Target, a DUF4258 domain-containing protein from Eubacteriales: MGTYVANPNIKVDWTQYAEHAAERMQQRGMTQEMVNNIVKNGKVLSQNNGNKFAYITQEGVAIVSKEGKLITAWSSEDFDSSILEIISKLFGK

Starting antibody Fv: VH: QVQLKQSGPGLVQPSQSLSITCTVSGFSLTSVSAHWVRQSPGKGLEWLGVIFLAGYTLYNTPFTSRLSINKDNSKSQVFFKMNSLQSNDTAIYYCARTAVPGGKELDYWGQGTLVTVSA VL: DILLTQSPVILSVSPGERVSFSCRASQSVSNVLHWYQQRTNGSPRLLIKYATQSVSGIPSRFSGSGSGTDFTLSINSVESEDIADYYCQQSANYPRTFGAGTKLELK

Structure prediction before any mutation:
């Protein structure tokens, strides 16, 4: 949930979380390339008064702080009904 | 009727390549991730890799340098290619699917392709 | 990689008996553990998903229990068609991993 906003052009900072983020992502089947594409192409919801952003595509979701830190990411294999409703509203499905 | 049909059995010479086509029906490749699993006497069931709906792939670490998975959504086909086969690659190779969104189980499997790597 | 250890290797029972198959994970897989049946010359067939959830078309005599690291598949009254190998498989992490299987045979 959150408020739709224009893409804030935040780049994910892989240098501070590279080892931990890479391990977590690999276990979930997410690559840095996949996350970067979600952030580049996703529709964006602002959360926590603009302190973090949800980037949403039909293939996955990434939550990134305003500082560029990856908080979490998941692919469509982990989508629940609430994300599917959001996708339907955002993408016209 | 959900089906995954695999191309026929293969005899492969050492150091050559294996190619298997998995042709699907009863669903769209845009609604699943497609997985490859092999079964051998020495290692049992072994997960090899996946192609996700958007075409990104993930391979099991020992196979990263020699495995390629591709698909053609319009033809309902998933393609498996593995290079540099040796005798311990003799196995039955399966394609299988996971329905997405929201699933992680391998709910339907192909019939299997027996691949024998000659000595 | 998550190691799944199945026990016993072979179960030998009479028709009508209740049987249980054990699967133990080397670390928590939450409930993201699935069970498959494989008959001689057949492909794996999904029996139970997410540890406990039924699958359409699977006889109700099959059930699953457990979470975390310890999981059980049960057949409440074994039939001759149940002669097969049974595998657990985790989807909590990549790579996906399988147990080595338990063979069910009838006496």
């Amino acid at each position: 949930m959150g408020t739709y906003v224009a893409n804030p052009n935040i780049k994910v900072d892989w240098t501070q979380y590279a080892e931990h983020a890479a391990e977590r992502m690999q276990q979930r089947g997410m690559t840095q390339e996949m996350v970067n594409n979600i952030v580049k192409n996703g529709k964006v919801l602002s959360q926590n008064n603009g302190n973090k952003f949800a980037y949403i595509t039909q293939e996955g979701v990434a939550i990134v702080s305003k500082e560029g830190k990856l908080i979490t990411a998941w692919s469509s294999e982990d989508f629940d009904s609430s994300i599917l409703e959001i996708i339907s509203k955002l993408f016209g499905k | 009727q959900v089906q995954l049909k695999q191309s026929g059995p293969g005899l492969v010479q050492p150091s050559q390549s294996l190619s298997i086509t998995c042709t699907v029906s009863g669903f769209s490749l845009t609604s699943v991730s497609a997985h490859w699993v092999r079964q051998s006497p020495g290692k049992g069931l072994e997960w090899l890799g996946v192609i996700f709906l958007a075409g990104y792939t993930l391979y099991n670490t020992p196979f990263t340098s020699r495995l390629s998975i591709n698909k053609d959504n319009s033809k309902s086909q998933v393609f498996f290619k593995m290079n540099s086969l040796q005798s311990n690659d003799t196995a039955i190779y399966y394609c299988a699917r996971t329905a997405v969104p929201g699933g992680k189980e391998l709910d339907y499997w192909g019939q299997g392709t027996l691949v024998t790597v000659s000595a | 990689d998550i190691l799944l250890t199945q026990s016993p290797v072979i179960l030998s029972v009479s028709p009508g008996e209740r049987v249980s198959f054990s699967c133990r994970a080397s670390q928590s897989v939450s409930n993201v553990l699935h069970w498959y049946q494989q008959r001689t010359n057949g492909s794996p067939r999904l029996l139970i998903k997410y540890a406990t959830q039924s699958v359409s078309g699977i006889p109700s005599r099959f059930s699953g229990s457990g979470s975390g690291t310890d999981f059980t598949l049960s057949i409440n009254s074994v039939e001759s068609e149940d002669i097969a190998d049974y595998y657990c498989q985790q989807s909590a992490n990549y790579p996906r991993t399988f147990g080595a299987g338990t063979k069910l045979e009838l006496k």

Residues are numbered sequentially along each chain, without an antibody numbering scheme. All structures and binding outcomes described here are computed, and none is measured.

The site on the target is largely helical, taking in Gln26 to Arg28, Glu33, Met34, Asn37, Ser76 to Asp78 and Leu84, together with Ser75 on a strand and the loop residues Gly29 to Thr31, Glu59 and Phe79. In the starting design, CDR-H2 lies against target Glu33, Met34, Asn37 and Glu59, and CDR-H3 covers Ser76 to Phe79 and Leu84. CDR-L3 runs along Gln27 to Gly29 and reaches Glu77. Each mutant is built on, and compared with, the best design so far, called the template.

The mutant with light-chain A92Q and R96N should bind far less tightly than the template. In CDR-L3, light-chain Ala92 only grazes target Gln27, whereas light-chain Arg96 forms a salt bridge with target Glu77. Asparagine is shorter than arginine and uncharged, so loss of this ion pair is a plausible cause. The mutant has no reliable modelled pose, however, and the glutamine may share the responsibility. The template is unchanged.

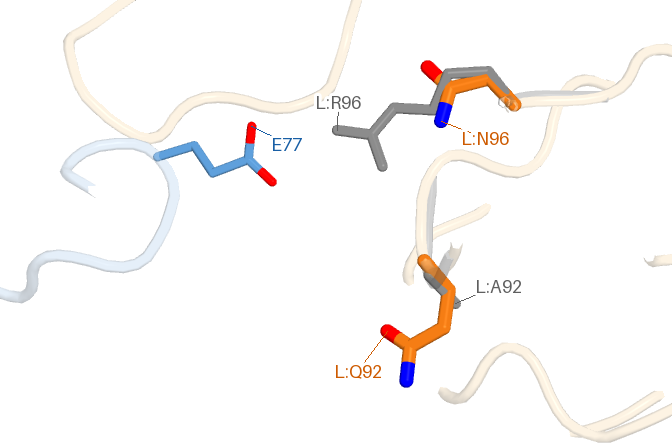
Light-chain A92Q and R96N near target Glu77, with the mutant laid onto the template's pose; old side chains are gray, new ones orange and target residues blue. In every panel, a dashed line is a polar contact in that particular model; only those that persist from model to model count as bonds in the text.

Consider next heavy-chain G102S with light-chain Y94L, a pair predicted to weaken binding severely. Heavy-chain Gly102, in CDR-H3, makes a backbone-to-backbone hydrogen bond with target Ser76. Light-chain Tyr94 makes the same kind of bond with target Gln27, packs along Gln27, Arg28, Gly29 and Glu77, and hydrogen-bonds to Glu77. Leucine offers neither the flat ring nor the hydroxyl, while serine restricts a backbone that glycine leaves flexible. No dependable pose emerges to separate these effects, and both replacements are dropped.

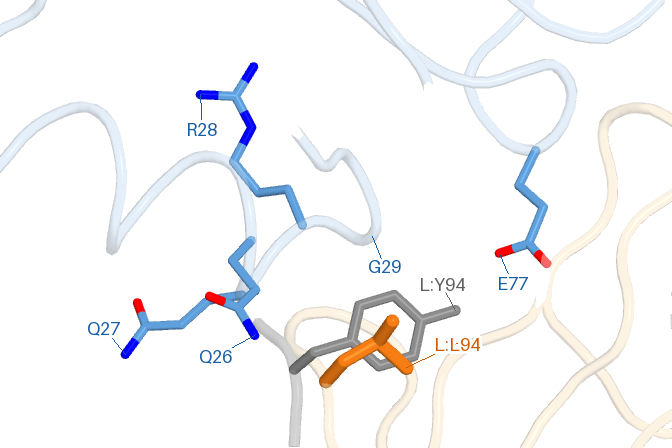
Light-chain Y94L with target Gln26, Gln27, Arg28, Gly29 and Glu77.

For heavy-chain F52H with light-chain Y94F, the computed verdict is strongly unfavorable. Heavy-chain Phe52, in CDR-H2, has only glancing contact with target Gly29, Met34 and Glu77. Phenylalanine at light-chain position 94 keeps the ring but lacks the hydroxyl that can bond to target Glu77. This suggests that the hydroxyl matters, although the histidine arrives with it and the complex cannot be modelled with confidence. Neither is kept.

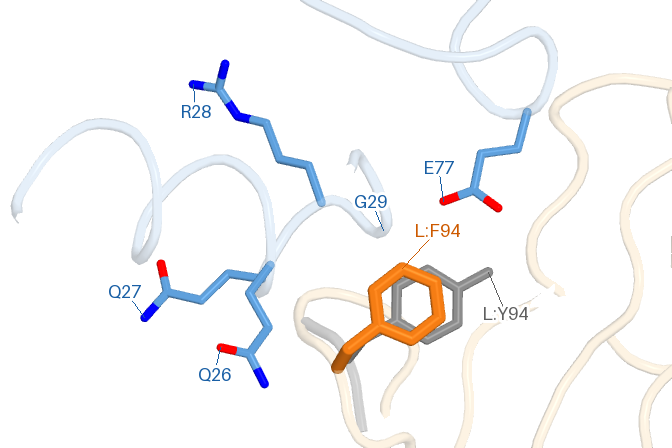
Light-chain Y94F laid onto the template's pose, with target Gln26 to Gly29 and Glu77.

With heavy-chain G102L alone, predicted affinity declines from that of the template. The leucine packs against target Leu84, but the backbone hydrogen bond to target Ser76 disappears. The new hydrophobic contact apparently does not repay the cost of fitting a side chain into this part of the loop, and the glycine stays.

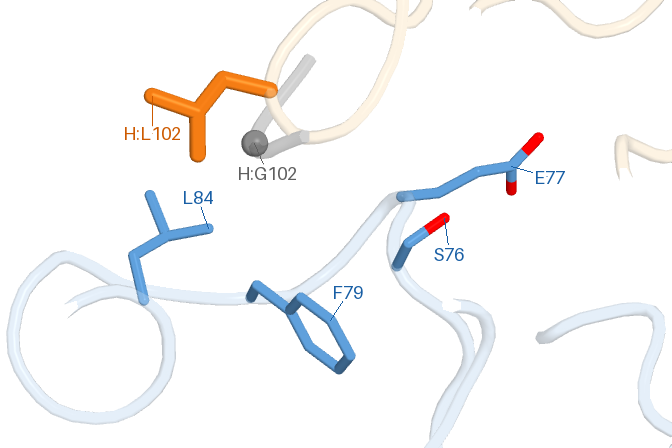
Heavy-chain G102L with target Ser76, Glu77, Phe79 and Leu84.

The combination of heavy-chain L53Y and G102H is classed as lowering predicted affinity. In CDR-H2, heavy-chain Tyr53 keeps the leucine's packing on target Glu59 and adds hydrogen bonds to Ser76 and the backbone of Gln58. Heavy-chain His102, like the leucine before it, exchanges the bond to target Ser76 for packing on Leu84. Its neighbors also let go, heavy-chain Val100 of target Glu77 and heavy-chain Pro101 of target Ser76 and Phe79. Disturbance of CDR-H3 may outweigh whatever the tyrosine adds, and the pair is set aside.

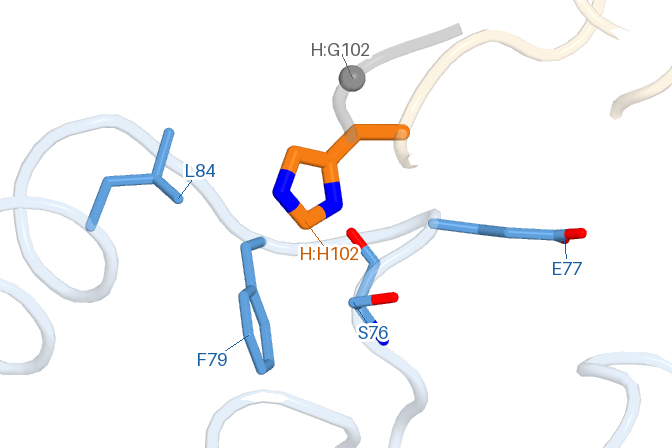
Heavy-chain G102H with target Ser76, Glu77, Phe79 and Leu84, the template laid onto the mutant's pose.

The mutant with heavy-chain S33Y and G103S should bind more tightly than the template. Heavy-chain Ser33, in CDR-H1, has no consistent contact with the target. The much longer tyrosine packs on target Glu77 and hydrogen-bonds to Ser75 and the backbone of Ser76. Heavy-chain position 103 merely brushes target Glu77 as either glycine or serine, so the tyrosine is the likelier source of the gain, though it is not tested alone. Elsewhere, packing on target Ser76 passes from heavy-chain Pro101 to Val100, heavy-chain Ala54 leaves target Glu59, and heavy-chain Tyr56 loses its bond to target Asn37. This mutant becomes the template.

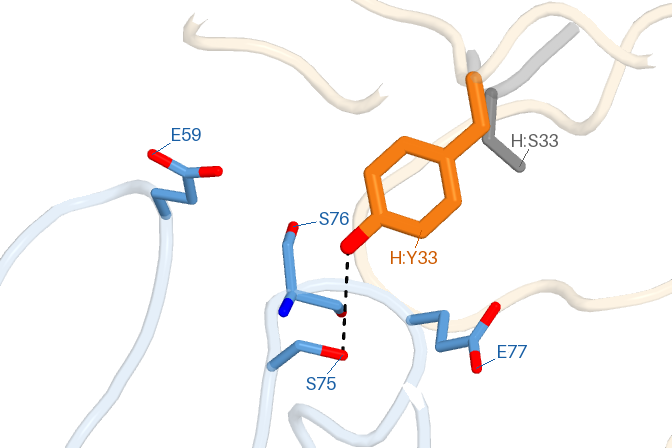
Heavy-chain S33Y with target Glu59, Ser75, Ser76 and Glu77.

Heavy-chain P101S with light-chain Y94D is expected to worsen binding greatly. Heavy-chain Pro101 rests on target Phe79 and Leu84, a hydrophobic patch to which a small polar serine is poorly suited. Aspartate at light-chain position 94 removes the ring and would bring a negative charge toward target Glu77. Either could be damaging, but there is no trustworthy pose to inspect, and the template stands.

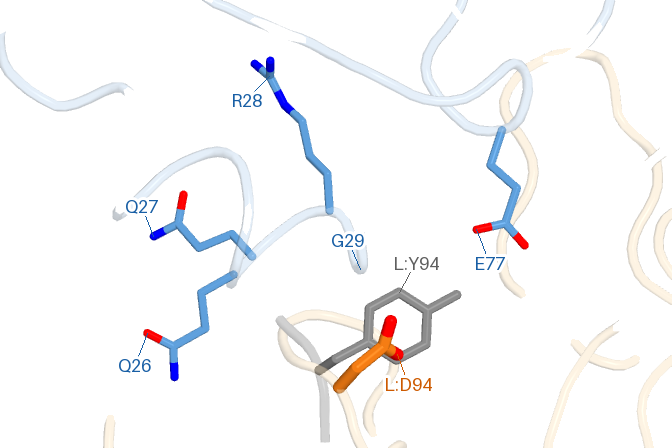
Light-chain Y94D with target Gln26 to Gly29 and Glu77.

For heavy-chain G102E with S103Y, the prediction is unfavorable. Heavy-chain Glu102 packs on target Leu84 and retains the backbone bond to Ser76, so loss of that bond cannot explain every decline involving this position. Heavy-chain Tyr103 still only skims target Glu77, and heavy-chain Val100 loses its packing on target Ser76. Added bulk in the loop, or an acid near an already acidic surface, may be responsible, but the contacts do not settle the matter. Both replacements are discarded.

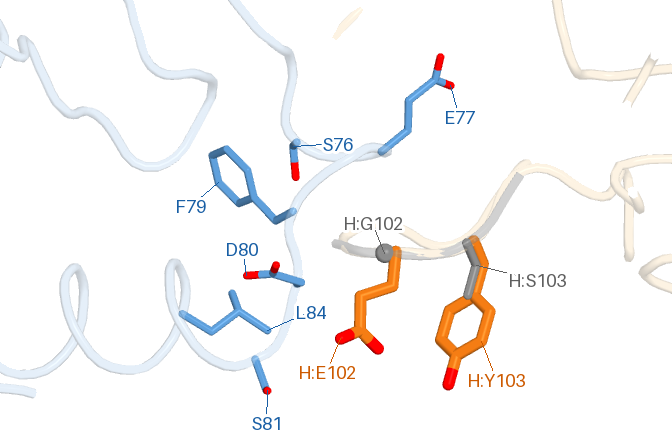
Heavy-chain G102E and S103Y with target Ser76, Glu77, Phe79, Asp80, Ser81 and Leu84.

With heavy-chain F52L and light-chain Y94H, predicted affinity falls far below the template's. Heavy-chain Phe52 packs on target Gly29 and Met34 in this template, whereas the leucine makes only faint contact with Glu59, Ser75 and Ser76. Light-chain His94 keeps the backbone bond to target Gln27 and the packing on Arg28 and Gly29, but no longer engages Glu77. The antibody shifts: CDR-H2 gains contact with target Glu59, while heavy-chain Tyr56 leaves target Glu33 and Met34 and heavy-chain Leu58 leaves target Gln26. The smaller side chains seem unable to hold the original placement, and are not retained.

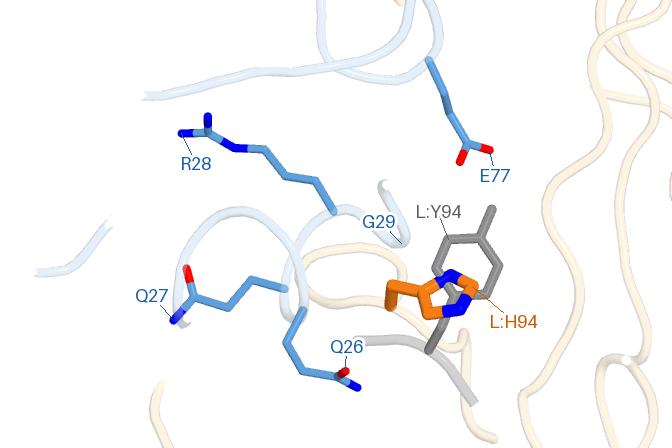
Light-chain Y94H with target Gln26 to Gly29 and Glu77.

The pairing of heavy-chain T57I with light-chain Y94L is predicted to be sharply affinity-lowering. Heavy-chain Thr57, in CDR-H2, sits at the margin of the interface, just meeting target Thr31. The pose is again uncertain, as it was when Y94L had a different partner. Suspicion therefore falls mainly on the loss of the well-connected tyrosine, and the template remains.

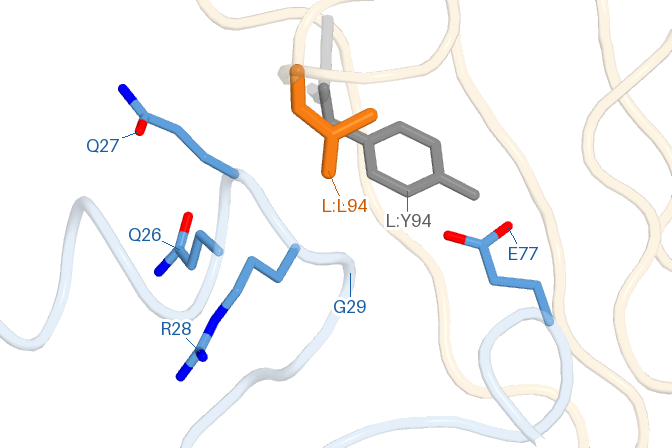
Light-chain Y94L laid onto the template's pose, with target Gln26 to Gly29 and Glu77.

Heavy-chain G102L, now on the template containing heavy-chain Tyr33 and Ser103, should bind less tightly than that template. The leucine packs on target Asp80 as well as Leu84, but once more the backbone bond to target Ser76 is lost. The same result in both backgrounds suggests that glycine's close backbone approach is worth more than added packing. The replacement is not adopted.

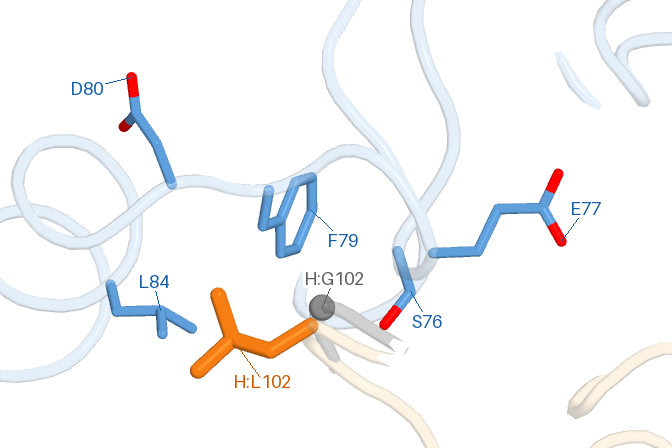
Heavy-chain G102L with target Ser76, Glu77, Phe79, Asp80 and Leu84.

Consider light-chain N93S with Y94R, which together are expected to impair binding greatly. Light-chain Asn93 packs on target Gln27, a contact the shorter serine does not sustain. Light-chain Arg94 hydrogen-bonds to the target backbone at Gln27 and Arg28 and packs on Arg28, yet does not pair with Glu77 despite its opposite charge. The pose moves, drawing heavy-chain Tyr33 and Phe52 toward target Glu59 and away from Glu77 and Gly29, respectively. A complementary charge does not appear to substitute for the tyrosine's shape, and the template is kept.

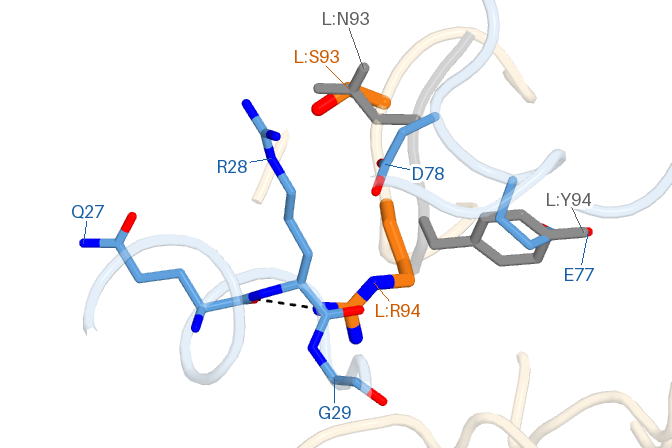
Light-chain Y94R and N93S with target Gln27, Arg28, Gly29, Glu77 and Asp78, the template laid onto the mutant's pose.

For heavy-chain F52R alone, the computed verdict is favorable. Phenylalanine packs on target Gly29 and Met34. Arginine preserves the Met34 packing and hydrogen-bonds to the backbone of Gly29, probably because it combines a long aliphatic stem with a tip that can donate to carbonyl oxygens. Heavy-chain Tyr33 gains a further bond to target Ser76 and heavy-chain Pro101 packs on that serine again, although heavy-chain Leu58 loses target Gln26. The arginine is carried into the template.

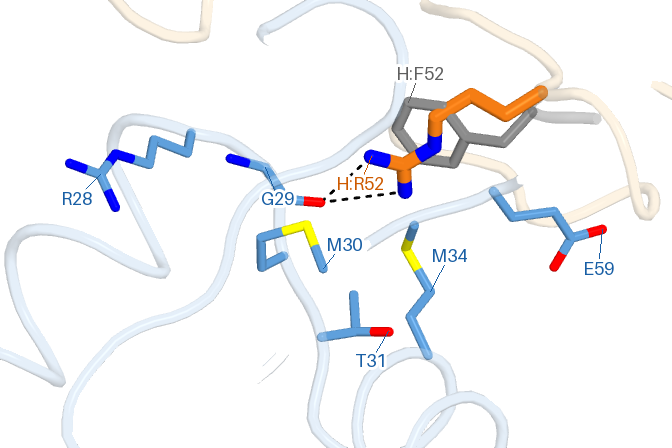
Heavy-chain F52R with target Arg28, Gly29, Met30, Thr31, Met34 and Glu59.

With heavy-chain Y56R and P101E, predicted affinity drops steeply. Heavy-chain Tyr56 packs on target Glu33 and Met34, and heavy-chain Pro101 on target Ser76, Phe79 and Leu84. Both give way to flexible, charged residues, and the glutamate in particular would face a hydrophobic patch. No convincing pose is obtained, so their shares of the loss are unknown. Neither goes forward.

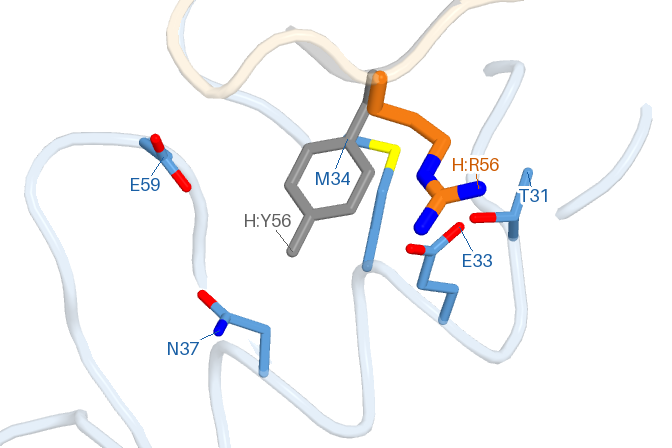
Heavy-chain Y56R laid onto the template's pose, with target Thr31, Glu33, Met34, Asn37 and Glu59.

The mutant with heavy-chain L53V and L58Y is predicted to have enhanced affinity. Heavy-chain position 53 is by now peripheral, with leucine and valine alike only grazing target Glu59. Heavy-chain Tyr58 packs on target Gly29, which the leucine scarcely reached, and a flat ring suits the backbone that a glycine leaves exposed. Heavy-chain Arg52 also gains a hydrogen bond to the backbone of target Arg28, and light-chain Tyr94 bonds through its own backbone to target Gln26. A closer fit around this segment may explain the gain, though the replacements are not tested separately. Both are retained.

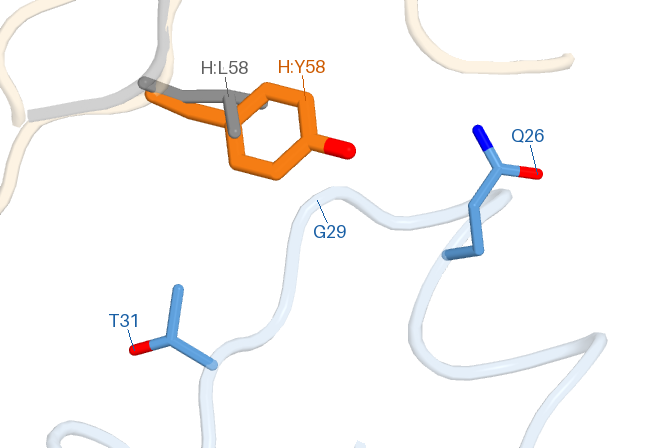
Heavy-chain L58Y with target Gln26, Gly29 and Thr31.

This mutant is the best design overall. It carries heavy-chain S33Y, F52R, L53V, L58Y and G103S with an unaltered light chain, has a confidently modelled interface, and is predicted to bind far better than the starting design.

Final antibody Fv: VH: QVQLKQSGPGLVQPSQSLSITCTVSGFSLTSVYAHWVRQSPGKGLEWLGVIRVAGYTYYNTPFTSRLSINKDNSKSQVFFKMNSLQSNDTAIYYCARTAVPGSKELDYWGQGTLVTVSA VL: DILLTQSPVILSVSPGERVSFSCRASQSVSNVLHWYQQRTNGSPRLLIKYATQSVSGIPSRFSGSGSGTDFTLSINSVESEDIADYYCQQSANYPRTFGAGTKLELK

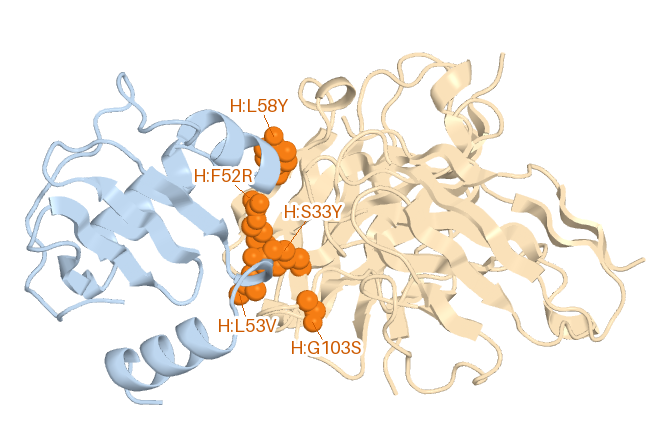
The final complex, with the target in pale blue, the antibody in pale orange and side chains that differ from the start as orange spheres.

The predictions favor a binder that surrounds target Glu77 while gripping the segment from Gln26 to Gly29. Light-chain Tyr94 spans the two, and every mutant lacking it fares far worse, although each also carries a second replacement. Basic side chains at light-chain 96 and heavy-chain 104 pair with target Glu77 and Asp78, while heavy-chain Val100 and Tyr33 pack on Glu77, the tyrosine also bonding to Ser75 and Ser76. The target's backbone at Arg28 and Gly29 suits a long hydrogen-bond donor at heavy-chain 52 and an aromatic ring at heavy-chain 58. Heavy-chain Tyr56 covers target Glu33, Met34 and Asn37, and heavy-chain Pro101 supplies a compact nonpolar surface for target Phe79 and Leu84. The models argue against replacing light-chain Tyr94 or adding a side chain at heavy-chain Gly102 and, less directly, against removing the charge at light-chain 96 or making heavy-chain 101 polar.